Q: The target is DarT, the DNA ADP-ribosyl transferase toxin of a type II toxin-antitoxin system from Tistrella: MTNRDGLPLKPEDGWIFRIMHVSNVGAVLDRGVLCRNGADEDSGYTAIGSLDLIDHRWHHPVPCPPGGELGDYVPFYFTPHSPMFYSIHTGKGVQKQANADIVILVTQLRRVIDHQCRVLFTDRAAHLEAAQYYDDLNHLVDLPWEAFRTRNFRKDPENPDHFERYRAEALVHRQLPVDALRAIACYTEEVESRVKRQVDDRGLRLQVILRPEWYFS

The starting design is a 65-residue minibinder: DELSEDEEENLKEELIDLILMLMGKGKYDEFEKKVEKAFEENPDFSRSEKLKMAYNIAVEILKAS

How does it sit?

A: On the binder's first helix, Glu13 and Asp17 form salt bridges with target Arg182. Ile16 rests on target Trp15, Leu20 on target Arg182 and Gln207, and Met23 on target Gly6, Leu7, Ile209 and Arg211. From the second helix, Tyr28 reaches target Gly6, and Glu32 target Thr2. All structures and binding outcomes here are computed, not measured.

Q: How does the binder edit I19Q look for binding?

A: Unremarkable, with predicted binding about unchanged. Ile19, on the first helix, has no steady partner, and the mutant's placement is too uncertain to show what glutamine does. The starting design remains the incumbent, the best so far and the basis for each mutant.

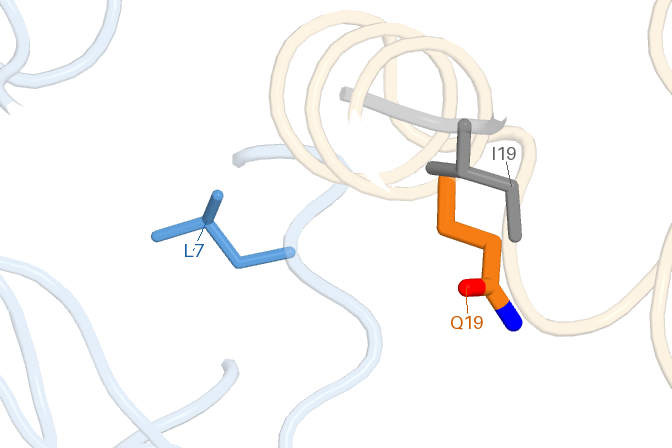
I19Q near target Leu7, with the old side chain gray, the new one orange and the target's residues blue. Dashes in these pictures mark polar contacts in a single prediction; the text counts only contacts that most of the models share.

Q: If we swap in E9K, does the binder hold on any differently?

A: Not really; the prediction is much as before. Glu9, on the first helix, only grazes target Arg110. Lysine gains a salt bridge with target Asp114, apparently worth little, and is not kept.

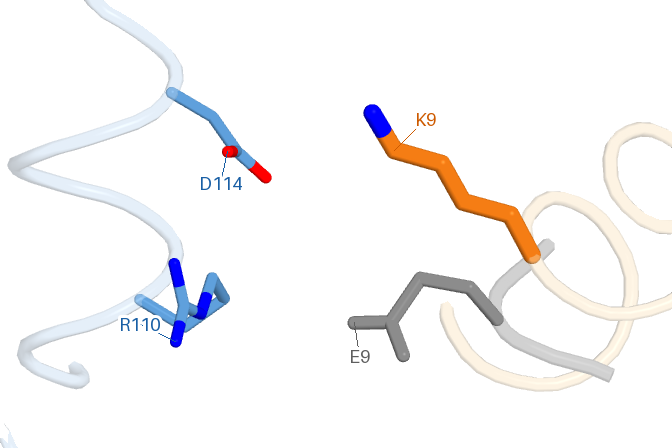
E9K with target Arg110 and Asp114.

Q: What verdict would you give Y28V?

A: Neutral; computed binding is flat. Tyr28 lies against target Gly6 and hydrogen-bonds to its backbone. Valine lacks that reach and hydroxyl, but its contacts cannot be reliably modelled.

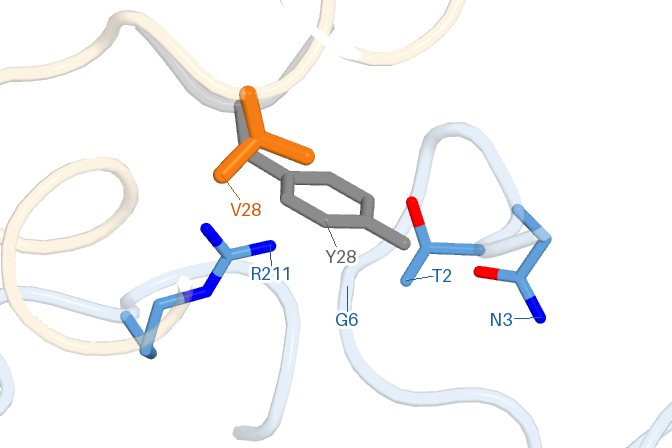
Y28V with target Thr2, Asn3, Gly6 and Arg211.

Q: How does E32R look?

A: Predicted binding hardly moves. Glu32 touches and hydrogen-bonds to target Thr2, while arginine finds no lasting partner, suggesting that bond is dispensable in this arrangement.

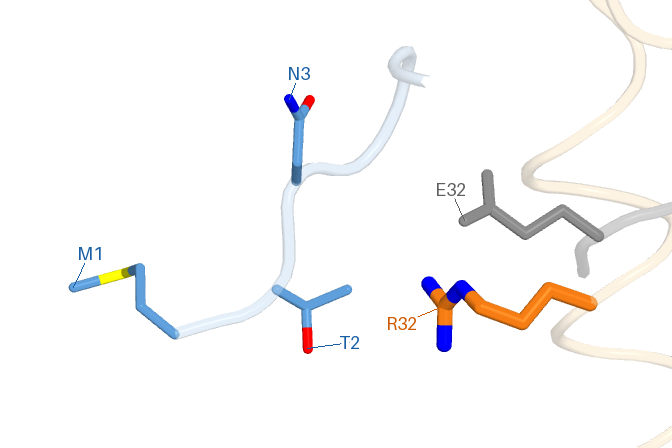
E32R with target Met1, Thr2 and Asn3.

Q: Does E32N change the hold?

A: Not appreciably, as modelled. Asparagine also lets go of target Thr2, and the binder shifts. Its Asp17 loses the bridge to target Arg182 and its Met23 leaves target Ile209. Perhaps in compensation, Met23 gains a backbone hydrogen bond with target Arg211, and Tyr28 meets target Pro8.

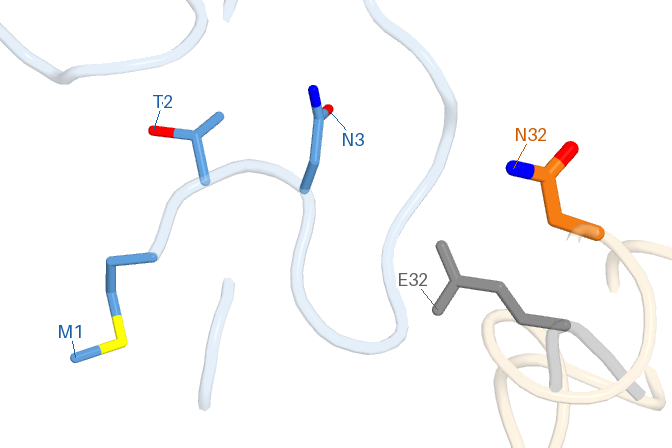
E32N with target Met1, Thr2 and Asn3.

Q: What is the verdict on E13Y?

A: Unfavourable; predicted binding goes down. Glu13 pairs with the positive charge of target Arg182, a salt bridge that neutral tyrosine cannot make. The mutant has no dependable placement.

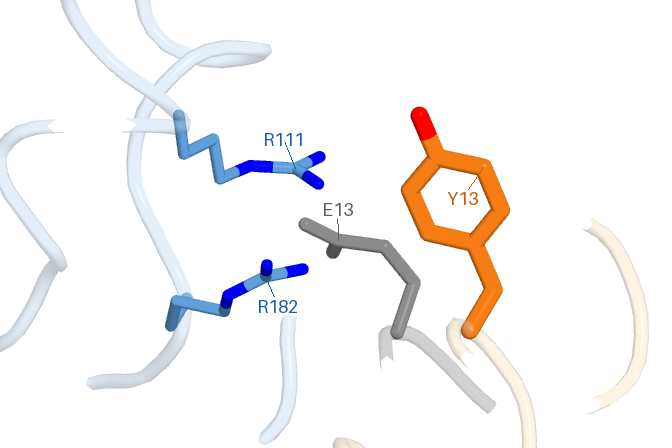
E13Y with target Arg111 and Arg182.

Q: How about E13W?

A: Poor; computed binding deteriorates. Tryptophan offers a larger ring but no negative charge for target Arg182, and how the mutant sits is again unclear.

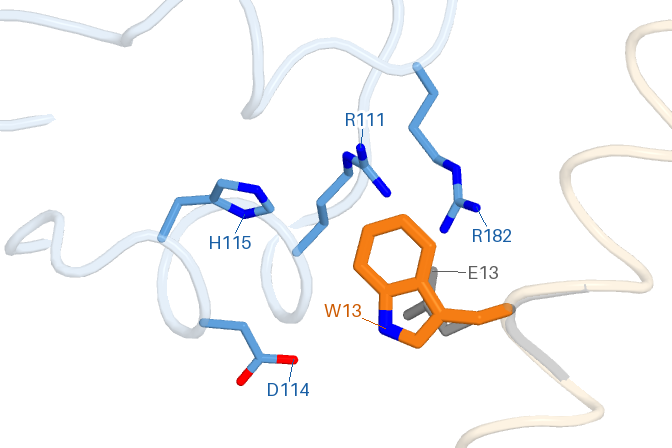
E13W laid onto the incumbent's pose, with target Arg111, Asp114, His115 and Arg182.

Q: Does the binder hold on differently with E13L?

A: Yes, it is predicted to lose hold, and its position is uncertain. Aliphatic and aromatic replacements all fall short, so the likely cause is the missing carboxylate facing target Arg182. Glu13 stays.

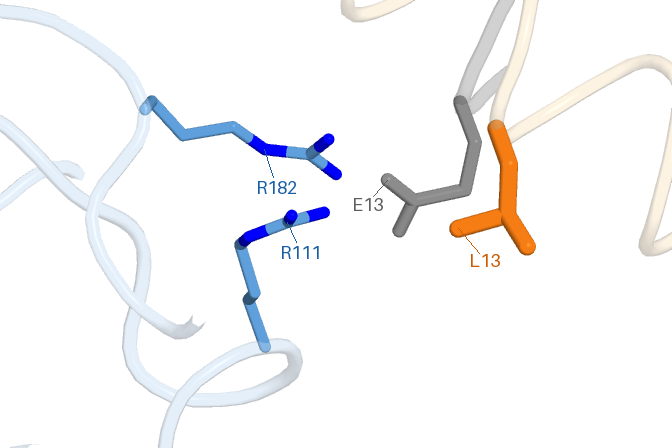
E13L with target Arg111 and Arg182.

Q: How would you judge M23K?

A: Unfavourably; expected binding drops. Met23 nestles among target residues including hydrophobic Leu7 and Ile209 and positive Arg211. A charged lysine plausibly suits none of these, though no trustworthy structure shows it.

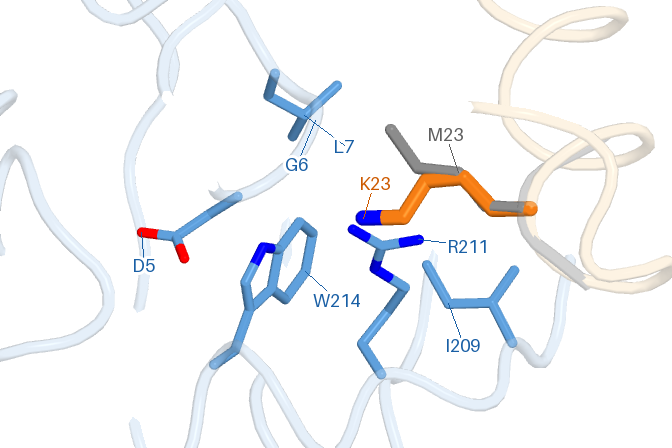
M23K laid onto the incumbent's pose, with target Leu7, Ile209, Arg211 and Trp214.

Q: How does E36A look?

A: Unremarkable, with modelled binding level. Neither glutamate nor alanine steadily engages the target from this spot on the second helix.

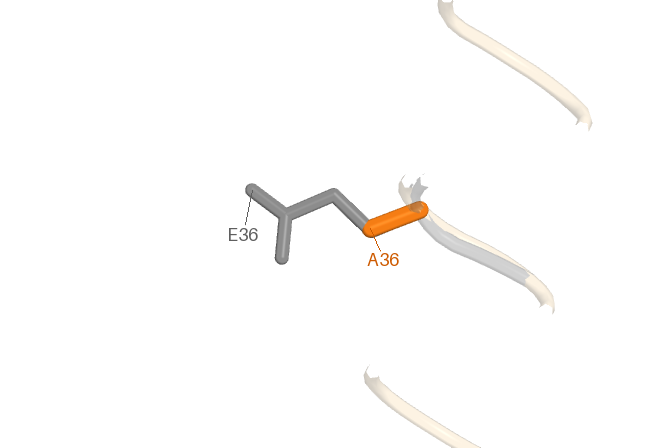
E36A, with the old binder laid onto the new pose and no target residue close enough to draw.

Q: Would L20N alter the hold?

A: Yes, the predicted hold weakens. Leu20 leans on target Arg182 and Gln207. Polar asparagine probably makes a poor substitute for that packing, although the mutant's placement is unresolved.

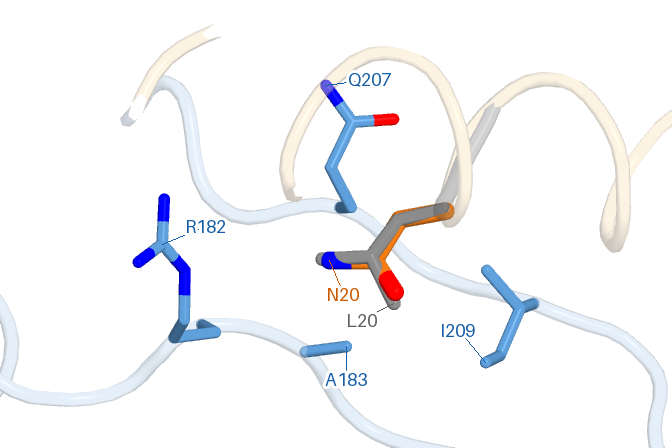
L20N laid onto the incumbent's pose, with target Arg182, Ala183, Gln207 and Ile209.

Q: What verdict does I16G get?

A: Very favourable; predicted binding rises sharply, and this mutant becomes the incumbent. Where isoleucine presses on target Trp15, glycine only brushes Trp15, Gln108 and Arg182, and the binder moves. Its Ile19 now lies on Trp15, and its Asp17 gains a backbone hydrogen bond with target Gln207. There are apparent costs: binder Met23 leaves target Gly6, Ile209 and Arg211, and binder Lys12 nears the like-charged target Arg110. Glycine usually destabilises helices, but removing the side chain may let this one settle into a better fit.

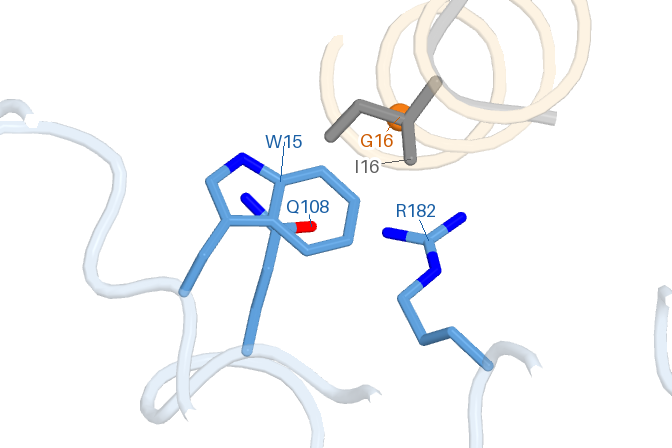
I16G with target Trp15, Gln108 and Arg182.

Q: How does E32R look on this incumbent?

A: Very poor; computed binding falls steeply. Glu32 now forms a salt bridge with target Lys10, which arginine would presumably repel, though the mutant cannot be placed reliably. An edit tolerated earlier seems costly once the position has a charged partner.

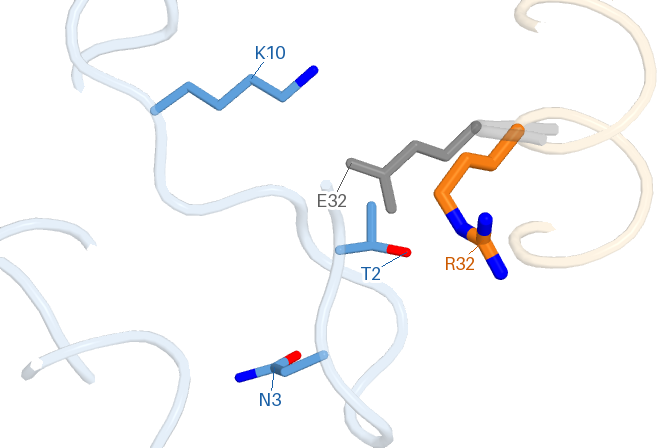
E32R with target Thr2, Asn3 and Lys10.

Q: If we swap in I19R, is the hold any different?

A: Yes, it is predicted to be far weaker. Ile19 now covers part of target Trp15, and a long, charged arginine probably spoils that hydrophobic contact; no clear arrangement emerges. The harmless I19Q belongs to the starting design, where this position has no steady partner.

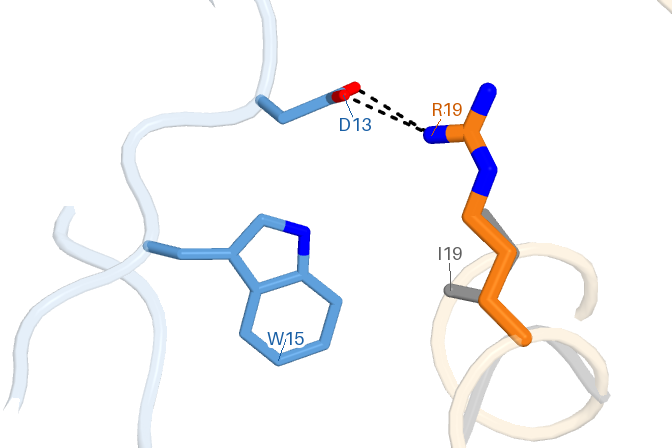
I19R with target Asp13 and Trp15.

Q: Your verdict on D29S?

A: Neutral; expected binding is flat. Asp29, on the second helix, skims target Asn3, Arg4 and Gly6. Serine hydrogen-bonds to target Asp5 and the Gly6 backbone. Binder Lys27 and Tyr28 add backbone hydrogen bonds with Asp5, and binder Met23 regains target Arg211. The contacts do not explain why this brings no gain, and the incumbent stands.

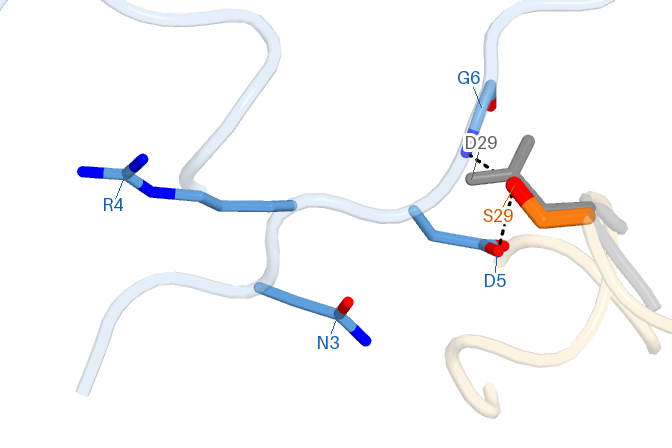
D29S with target Asn3, Arg4, Asp5 and Gly6.

Q: How does L20V look for binding?

A: Very promising: predicted binding improves greatly, and the edit joins I16G in the incumbent. Valine touches the same target residues as leucine, namely Trp15, Arg182, Ala183 and Gln207, so the partners alone give no explanation. Taken with L20N, this suggests the site prefers a compact side chain that is still nonpolar.

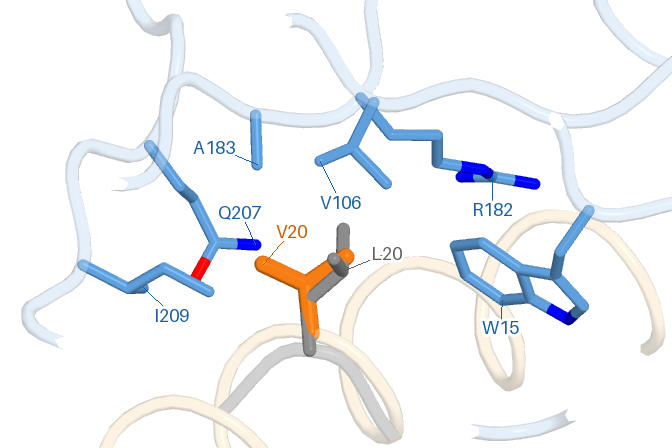
L20V with target Trp15, Arg182, Ala183 and Gln207.

Q: Does D29N make the binder hold on differently?

A: Not really, by the prediction. Asp29 now touches target Arg4 and hydrogen-bonds to the Gly6 backbone, whereas asparagine bonds to the backbone of target Asn3. It looks like an even trade along that loop, and Asp29 stays.

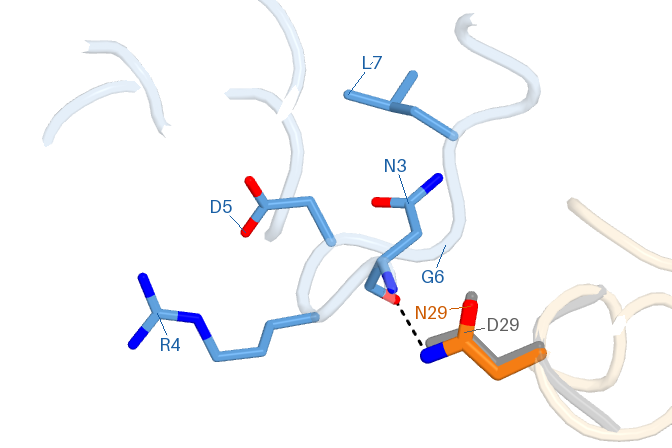
D29N with the target's Asn3 through Leu7.

Q: What verdict would you give D17A?

A: Neutral; computed binding stays about level, and the edit is not kept. Alanine retains the backbone hydrogen bond with target Gln207 but loses the salt bridge to target Arg182, while binder Val20 slips off target Ala183. The bridge may be expendable because binder Glu13 also pairs with Arg182.

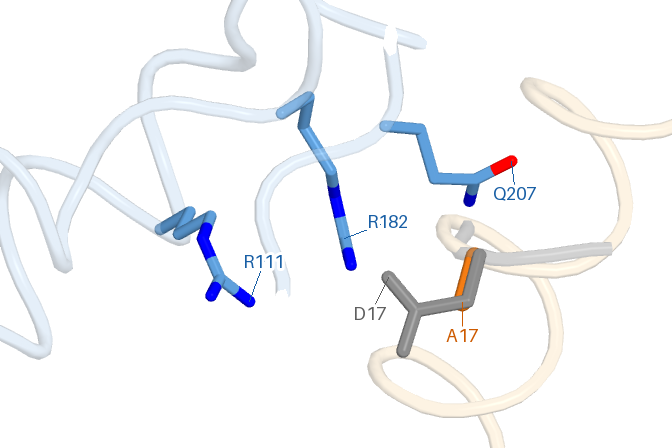
D17A with target Arg111, Arg182 and Gln207.

Q: Which design comes out best overall?

A: The one carrying I16G and L20V, with a confidently modelled interface and far better predicted binding than the start: DELSEDEEENLKEELGDLIVMLMGKGKYDEFEKKVEKAFEENPDFSRSEKLKMAYNIAVEILKAS

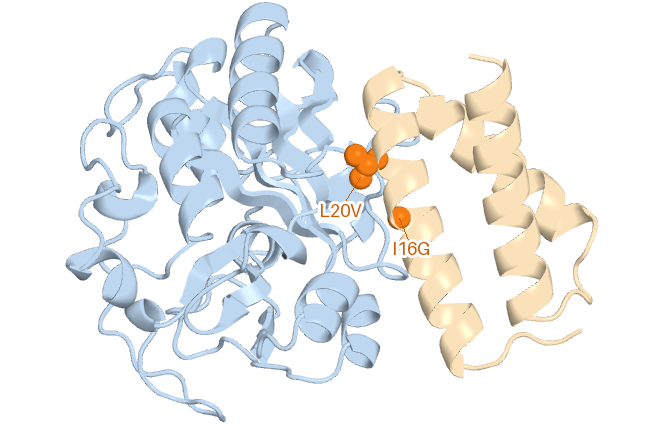
The whole final complex, with the target pale blue, the binder pale orange and the side chains that differ from the start as orange spheres.

Q: What does this target want from a binder?

A: The predictions favour a first helix with little bulk facing target Trp15 and Arg182: glycine at 16 and a compact, nonpolar valine at 20. They also favour hydrophobic neighbours, with Ile19 on target Trp15 and Met23 against target Pro8, Trp15 and Trp214. Acidic side chains are preferred at 13, bridging to target Arg111 and Arg182, and at 32, bridging to target Lys10.

Binder positions 9, 17, 29 and 36 tolerate the edits tried. So does 28 in the starting design, though that may not carry over now that Tyr28 meets target Gly6, Leu7, Pro8 and Lys10. The predictions argue against losing the acid at 13, placing asparagine at 20 or lysine at 23, and, once Gly16 is present, putting arginine at 19 or 32.